Substitutions in an antibody Fv against a DUF5659 domain-containing protein

The starting design was a 220-residue antibody Fv, modelled against a DUF5659 domain-containing protein from a candidate bacterial phylum. All structures came from modelling, and all binding effects were predicted from those interfaces rather than measured.

Target sequence: MQAENSDYDNGYFTSSELSLCAALITLGFPLYSLDKTNPQKAVFVFKYTPDLDKTIEEFWSKQLRIEPISFFEAQRFVKSRIYGG

Starting design: VH: EVQLQESGPSLVKPSQTLSLTCSVTGDSFTYGQGSWIRKFPGNKLEYMGYITYSGSTGYHPSLKSRISITRDTSKNQYYLQLNSVTTEDTATYYCARRYTQYWGQGTSVTVSS VL: DIVLTQSPATLSVTPGDSVSLSCRASQSVDISLHWYQQKSHESPRLLIKYVELRQSGIPSRFSGSGSGTDFTLSINSVETEDFGMYFCQQNYLDPTTFGGGTKLEIK

Co-folded model of the target and the binder:
Amino acid sequence: MQAENSDYDNGYFTSSELSLCAALITLGFPLYSLDKTNPQKAVFVFKYTPDLDKTIEEFWSKQLRIEPISFFEAQRFVKSRIYGG
Amino acid sequence: EVQLQESGPSLVKPSQTLSLTCSVTGDSFTYGQGSWIRKFPGNKLEYMGYITYSGSTGYHPSLKSRISITRDTSKNQYYLQLNSVTTEDTATYYCARRYTQYWGQGTSVTVSS
Amino acid sequence: DIVLTQSPATLSVTPGDSVSLSCRASQSVDISLHWYQQKSHESPRLLIKYVELRQSGIPSRFSGSGSGTDFTLSINSVETEDFGMYFCQQNYLDPTTFGGGTKLEIK
Repeated sequence: MQAENSDYDNGYFTSSELSLCAALITLGFPLYSLDKTNPQKAVFVFKYTPDLDKTIEEFWSKQLRIEPISFFEAQRFVKSRIYGG
Repeated sequence: EVQLQESGPSLVKPSQTLSLTCSVTGDSFTYGQGSWIRKFPGNKLEYMGYITYSGSTGYHPSLKSRISITRDTSKNQYYLQLNSVTTEDTATYYCARRYTQYWGQGTSVTVSS
Repeated sequence: DIVLTQSPATLSVTPGDSVSLSCRASQSVDISLHWYQQKSHESPRLLIKYVELRQSGIPSRFSGSGSGTDFTLSINSVETEDFGMYFCQQNYLDPTTFGGGTKLEIK
């Protein structure tokens, strides 16, 4: 049913795929929270929008176009939230 | 480079409808949403609402009865319509893309008899 | 609605000073707190999103910190181009709201 590291839940999209999460943040999709209750698997919670599905498809099919410095900085942000806490 | 430009009347009479256009260049409309924000005299900012590529909208509750946001993806434009304006709607109106990451230059609108 | 309270309302400094601008939320906004700069006769510019993620082209002297209800924008060694209005914004819960702003002005 659910992908190993991603799920849809009552108006949210959750994922532990750090590169996908960084891409979504870079493109302006609204991050709601970071769930660290499992210390070995941080989960990013995004507010669901219909546009999210198309973006996720483009990410995995290597069709997504984003600005590389912004993406790199978003990845650093994502990692710092996991380990800085 | 993403650029946004608001256009429309600078003066509107009370009880009329305010209509504004946001023209977008340098950004794909398929990612994120288009928003309208206004800044009142005294520097108060109010998020008015948004429209997505799929056409879904969300509006500030205080405006829901008289606001409409629409788009034309072939022209890369989206529009604000605010009905039954009063002098309290006098503000600078901004359009924005990707949840307020990119802002237009703003257009001043005065509602006066 | 979530109310964002910014303080001080006005902050007068000399170029070279380091400053901190406060934003306090009426309830937790988790990390969904963002900072904008608006100079005279310009539109707002996004500086930092999600508390600390500095946007492309924003100088490293700008940084953000905080969580939950208390947030700070720091400017290390203020430059003359930094004077203007600073707003915080939350998009944790609808409706999205903005703080009342802090005016950073030359002393």

HC and LC denote the binder's heavy and light chains, each numbered sequentially. Residues without a chain label belong to the target.

The Fv straddled the target's Gly28–Leu31 loop. LC Tyr50 lay against Ile25, Leu31 and Phe77 and hydrogen-bonded to the loop backbone. Nearby, LC Glu52 formed a salt bridge with Arg81, while LC Tyr92 met the strand residues Tyr32 and Lys47. HC Arg98 rested on Leu27, HC Tyr99 covered Gly28 and Pro30, and HC Tyr31 reached Glu58 and Leu64. Each mutant was built from and compared with the reference, the best design so far.

The first mutant combined LC Tyr50 to Glu with LC Ser56 to Tyr, and was predicted to bind far less tightly than the reference. It had no reliable pose. In CDR-L2, Ser56 had only grazed the target, whereas Tyr50 had filled a hydrophobic patch. A carboxylate would probably suit that patch poorly, though the substitutions were not tested separately.

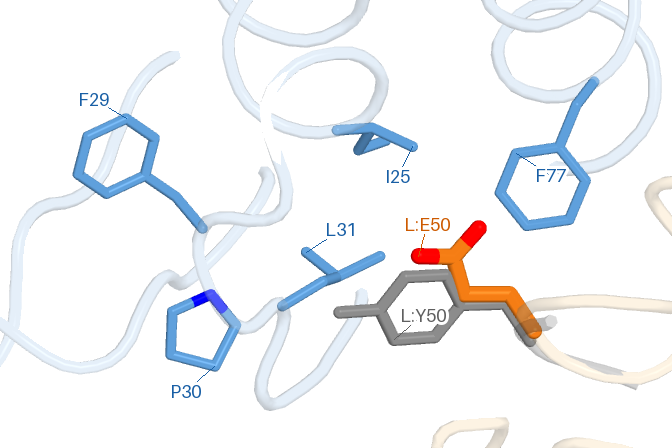
LC Tyr50 to Glu, laid onto the earlier pose near Ile25, Leu31 and Phe77, with the old side chain gray, the new one orange and target residues blue. Only one of the repeated predictions is pictured each time, with dashes for its possible hydrogen bonds; some don't hold up in repeat predictions, and the text doesn't count them.

When HC Arg98 to Gln was introduced, predicted binding held steady. Both side chains lay against Leu27, suggesting that this CDR-H3 contact did not need a positive charge. The reference stayed unchanged.

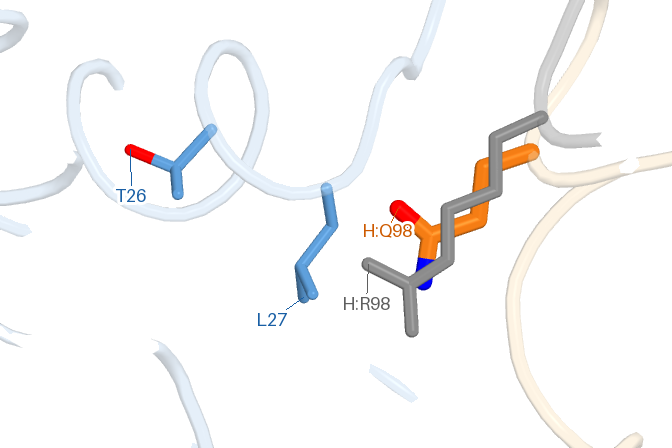
HC Arg98 to Gln beside Thr26 and Leu27.

The combined effect of LC Lys49 to Arg, LC Tyr92 to Trp and LC Leu93 to Val on computed binding was negative. At framework position 49, Arg kept the contacts with Ile25, and position 93 remained marginal. Trp92 reached Ser33 but gave up the tyrosine's hydrogen bond to Tyr32, while LC Tyr50 lost touch with Ile25. The larger CDR-L3 ring brought no evident benefit, and the set was dropped.

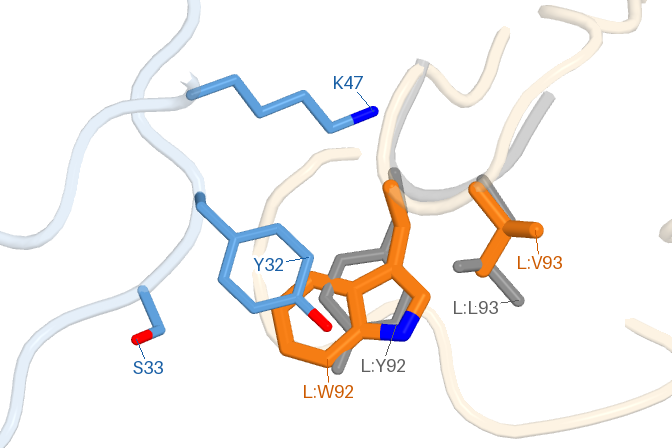
LC Tyr92 to Trp and LC Leu93 to Val near Tyr32, Ser33 and Lys47.

With HC Ser54 to Arg and HC Tyr99 to Trp in place, predicted binding was weaker than for the reference. In CDR-H2, Arg54 turned a glancing approach into contact with Pro50 and a backbone hydrogen bond to Asp51. Trp99 kept Gly28 and Pro30, adding Thr49 and a hydrogen bond to the Gly28 backbone. These gains did not explain the decline, and neither substitution was kept.

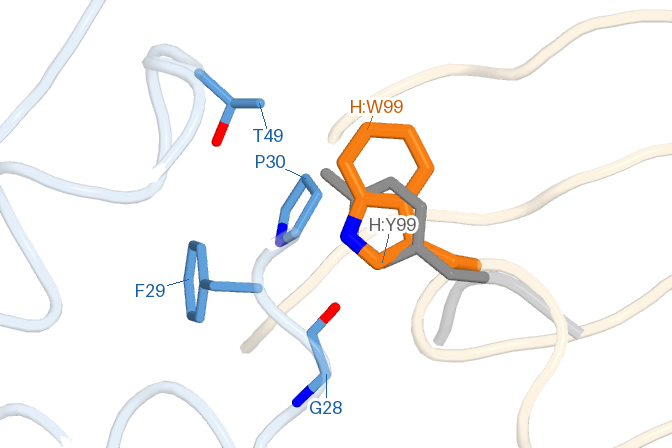
HC Tyr99 to Trp with Gly28, Phe29, Pro30 and Thr49.

The mutant carrying HC Arg98 to Gln, LC Ile31 to Leu and LC Tyr92 to Val was predicted to bind more tightly and became the reference. Gln98 stayed on Leu27. In CDR-L1, LC Leu31 settled against the target's Leu31, which the isoleucine had only brushed. Val92 still touched Tyr32 but lost the tyrosine's hydrogen bonds. Elsewhere, some contacts dissolved while HC Tyr99 gained a hydrogen bond to Thr49, and LC Lys49 and LC Tyr50 gained bonds to the Thr26 and Gly28 backbones. Since Gln98 alone had been neutral, the LC substitutions probably contributed, perhaps by letting the Fv reseat.

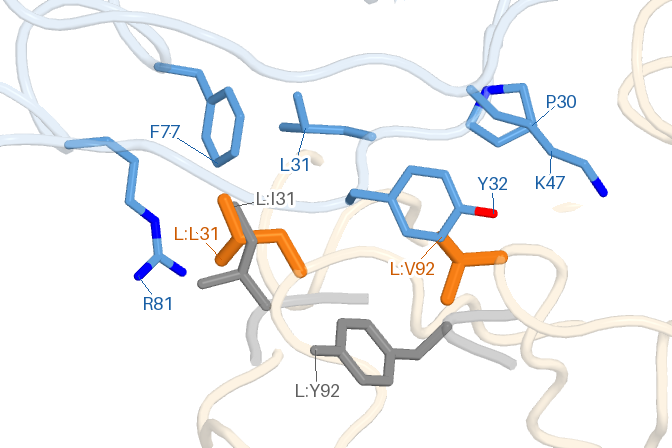
LC Tyr92 to Val and LC Ile31 to Leu near Leu31, Tyr32, Lys47 and Phe77.

When HC Gln33 to Leu, HC Tyr53 to Trp and LC Tyr50 to Pro were introduced together, predicted binding declined sharply. The model could not place the Fv with confidence. Gln33 had been at the fringe of Thr49 and Asp51, and Tyr53 had leaned on Lys54. Proline could supply neither the ring surface nor the hydroxyl of Tyr50, but its share of the loss was unresolved. The set was discarded.

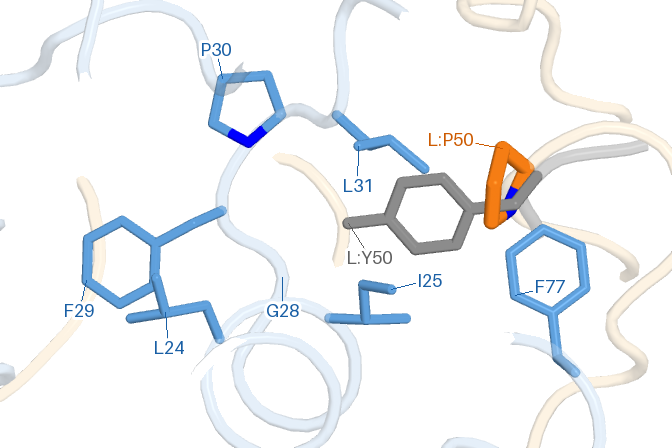
LC Tyr50 to Pro near Ile25, the Gly28–Leu31 loop and Phe77.

The effect of LC Asp94 to Phe on computed binding was strongly negative. In the reference, this CDR-L3 aspartate formed a salt bridge with Lys47. Phenylalanine hardly reached the lysine, and LC Asn91 came off Pro30. As a lone substitution, this suggested that Lys47 was better served by an opposite charge than by a hydrophobic ring. Asp94 stayed.

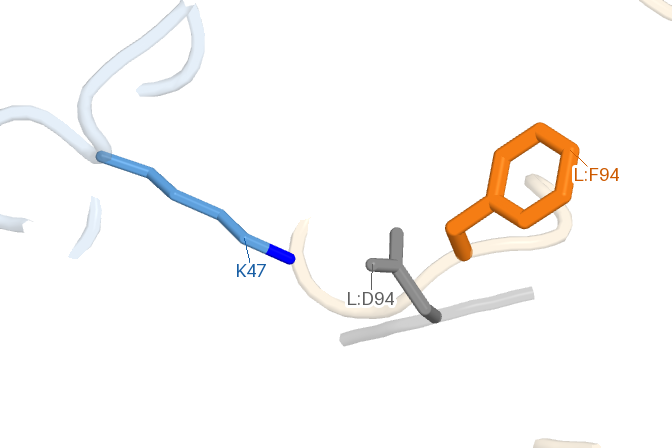
LC Asp94 to Phe beside Lys47.

With LC Tyr50 to Pro and LC Asp94 to Glu in place, predicted binding was weaker than for the reference. Glu94 preserved the salt bridge to Lys47. Pro50 retained only Phe77, losing Ile25, Leu31 and the loop hydrogen bonds, and HC Tyr31 let go of Glu58. The missing tyrosine was the likelier cause, and the pair was dropped. A pose survived here, so Pro50 alone probably did not account for the earlier triple mutant's collapse.

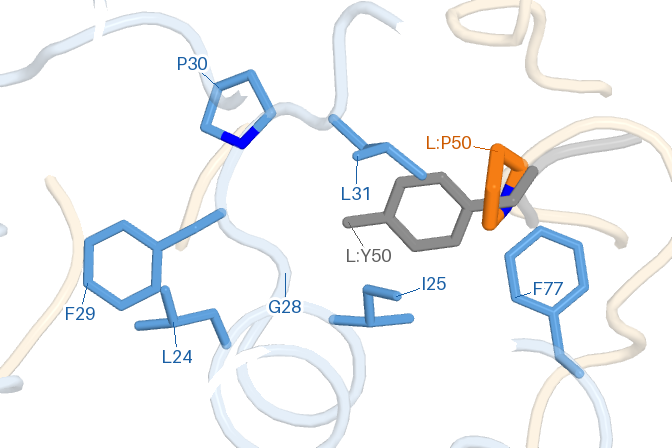
LC Tyr50 to Pro with Ile25, Phe29, Leu31 and Phe77.

The HC Gly32 to Met mutant was predicted to bind more tightly and became the reference. This CDR-H1 glycine had scarcely met Phe29 and Asp51, whereas methionine lay against Leu27 and Phe29. Its flexible, nonpolar side chain plausibly filled vacant space over these hydrophobic residues. Its neighbours adjusted too: HC Tyr31 left Leu64 and hydrogen-bonded to Thr55, and HC Gln33 made a backbone hydrogen bond to Asp51.

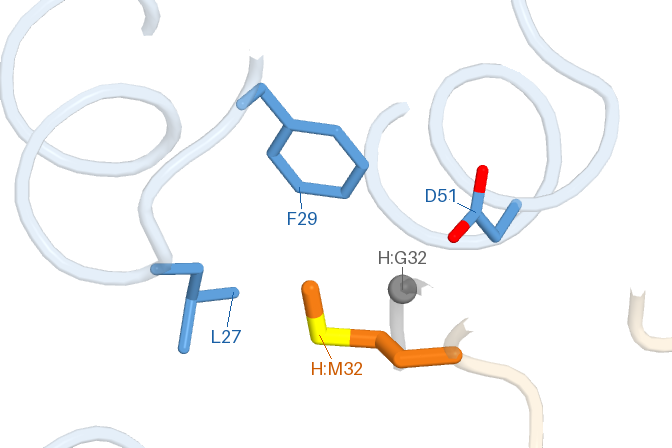
HC Gly32 to Met near Leu27, Phe29 and Asp51.

When LC Val51 to Ala and LC Thr96 to Val were introduced, predicted binding improved, and both were carried forward. Neither position touched the target consistently before or after, and LC Leu31 lost its contact with the target's Leu31. The contacts did not explain the gain, though an indirect effect on CDR-L2 or CDR-L3 was possible.

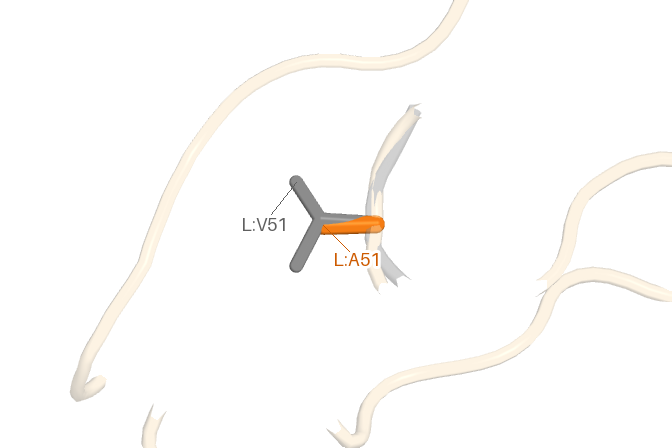
LC Val51 to Ala, with no target residue close enough to draw.

The joint effect of HC Tyr53 to Leu and LC Leu31 to Val on computed binding was strongly negative. Leu53 kept Lys54 and made a backbone hydrogen bond to Asp51, but lost the ring's contact with Pro50. The shorter Val31 fell back from Arg81. HC Tyr31 also lost Thr55, and HC Phe29 left Leu27. Trimming both side chains may have loosened the fit, and neither change was kept.

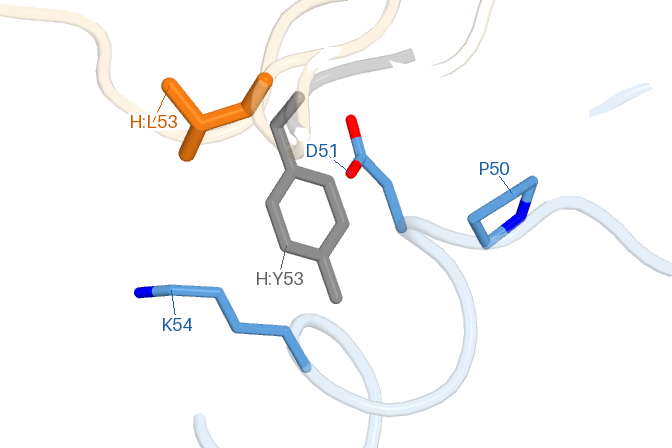
HC Tyr53 to Leu beside Pro50, Asp51 and Lys54.

With HC Tyr53 to Phe, HC Tyr99 to Glu and LC Leu53 to Val in place, predicted binding was far weaker than for the reference. No dependable pose emerged. HC Tyr53 had rested on Pro50 and Lys54, and LC Leu53 on Glu73, Ala74 and Phe77. Tyr99 had covered Gly28 through Pro30 and hydrogen-bonded to Thr49 and Asp51. Glutamate there would remove the ring and put like charges together at Asp51, making it the main suspect, though an unproven one. The set was discarded.

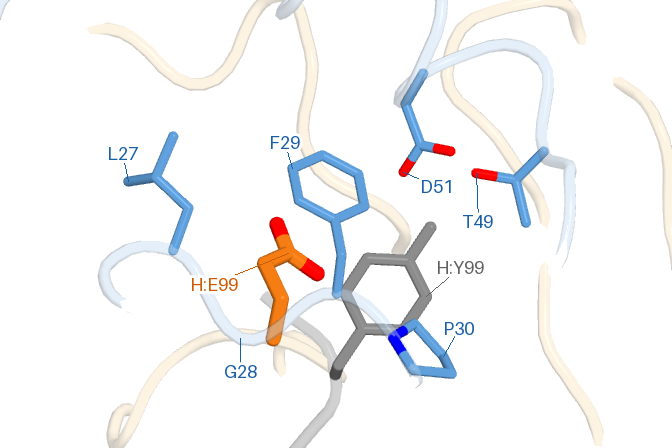
HC Tyr99 to Glu, laid onto the earlier pose near Gly28, Phe29, Pro30, Thr49 and Asp51.

The HC Gln98 to Arg reversion was predicted to bind far less tightly than the reference. By now Gln98 hydrogen-bonded to the Leu27 backbone, whereas arginine made only fleeting contact. LC Leu53 also lost Ala74, and LC Val92 no longer lay against Lys47. These two residues had been interchangeable at position 98 in the starting design, so the preference apparently arose as the surrounding interface changed. Gln98 stayed.

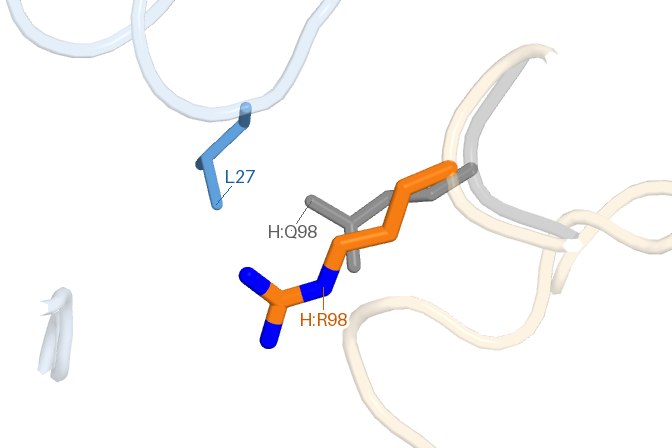
HC Gln98 to Arg beside Leu27.

When HC Tyr31 to His, HC Gln98 to Tyr and LC Asn91 to Val were introduced, predicted binding fell steeply. His31 retained Asp51, Lys54 and Thr55 but no longer reached Glu58. Tyr98 touched Leu27 without the backbone hydrogen bond, while Val91 stayed on Pro30. HC Tyr99 also lost Asp51. The missing polar contacts offered a plausible explanation, and the set was dropped.

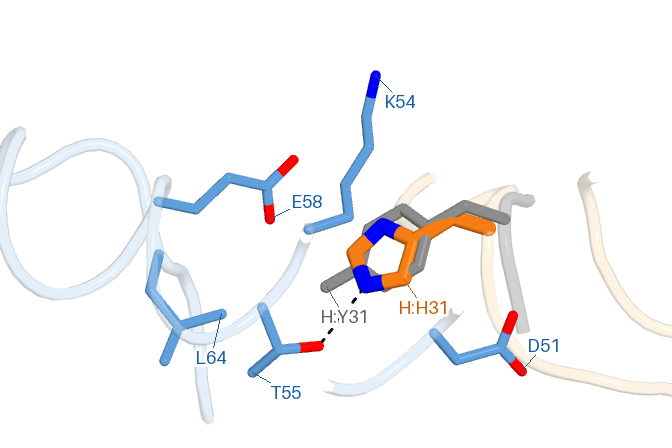
HC Tyr31 to His near Asp51, Lys54, Thr55 and Glu58.

The effect of HC Tyr99 to Ile with LC Asp94 to Leu on computed binding was strongly negative. The pose could not be resolved with confidence. These aliphatic side chains could reproduce neither the tyrosine's hydrogen bonds to Thr49 and Asp51 nor the aspartate's salt bridge to Lys47. The result agreed with the Phe94 mutant but did not isolate position 99. The reference was retained.

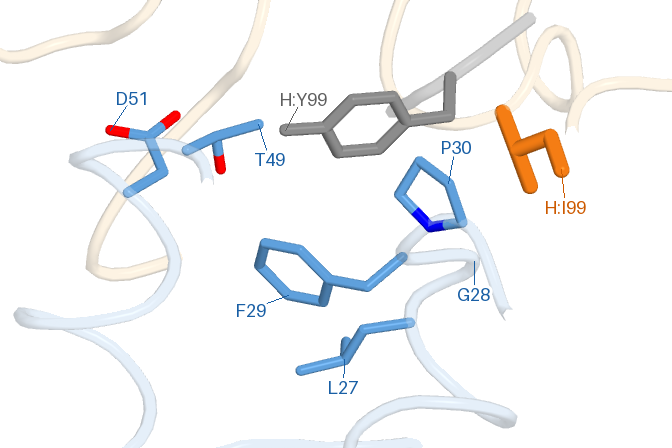
HC Tyr99 to Ile near Gly28, Pro30, Thr49 and Asp51.

With HC Phe29 to Tyr, LC Tyr50 to His and LC Asn91 to Arg in place, predicted binding was much weaker than for the reference. Tyr29 kept Leu27 and added a hydrogen bond to the Arg65 backbone. The smaller His50 held Leu31 and Phe77 but lost Ile25, Gly28 and the bond to the Phe29 backbone. Arg91 slipped off Pro30 and brought positive charge near Lys47, and LC Ser32 and LC Val92 lost hydrogen bonds. The LC losses probably outweighed the HC gain, and the set was not kept.

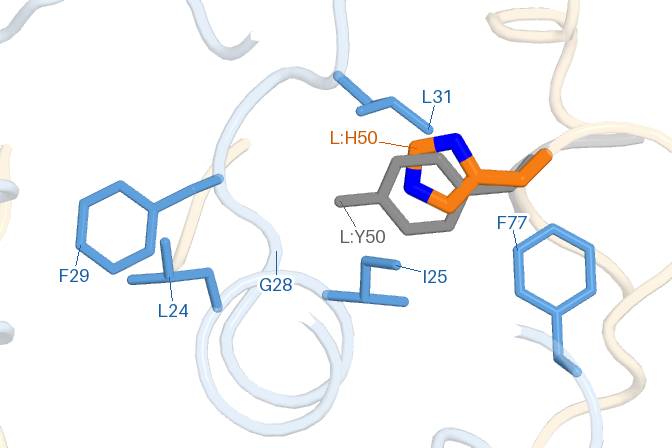
LC Tyr50 to His with Ile25, Gly28, Phe29, Leu31 and Phe77.

The best design overall was the reference established by the LC Ala51 and Val96 mutant. It carried HC Gly32 to Met and Arg98 to Gln, with LC Ile31 to Leu, Val51 to Ala, Tyr92 to Val and Thr96 to Val. Its interface was modelled with confidence, and it was predicted to bind far better than the start.

Final design: VH: EVQLQESGPSLVKPSQTLSLTCSVTGDSFTYMQGSWIRKFPGNKLEYMGYITYSGSTGYHPSLKSRISITRDTSKNQYYLQLNSVTTEDTATYYCARQYTQYWGQGTSVTVSS VL: DIVLTQSPATLSVTPGDSVSLSCRASQSVDLSLHWYQQKSHESPRLLIKYAELRQSGIPSRFSGSGSGTDFTLSINSVETEDFGMYFCQQNVLDPVTFGGGTKLEIK

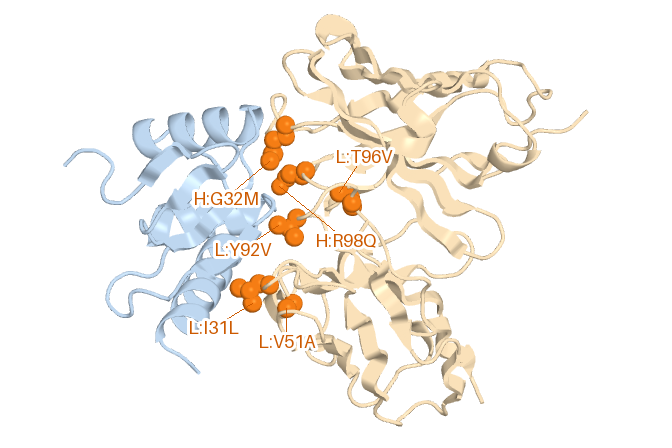
The final complex, with the target pale blue, the binder pale orange and side chains that differ from the start shown as orange spheres.

The predictions favored a binder that gripped the Gly28–Leu31 loop with two tyrosines, each combining ring contact with hydrogen bonding. LC Tyr50 spanned Ile25, Leu31 and Phe77, and HC Tyr99 reached across Pro30 to Thr49 and Asp51. Every mutant replacing either fared worse, although each also carried other substitutions. Single substitutions gave the clearest preferences: a flexible hydrophobe such as Met at HC 32 over Phe29, an acid at LC 94 facing Lys47, and, in the later interface, Gln at HC 98 bonding to the Leu27 backbone.

With less certainty, the predictions favored Tyr at HC 31 and HC 53 along the Pro50–Glu58 helix, Leu at LC 31 and a compact Val at LC 92. LC Lys49 and LC Ser32 supplied hydrogen bonds to the target backbone, and LC Glu52 paired with Arg81. The changes to avoid were hydrophobes in place of the acid facing Lys47, Arg at HC 98 in the later interface, and smaller or charged replacements for the central tyrosines.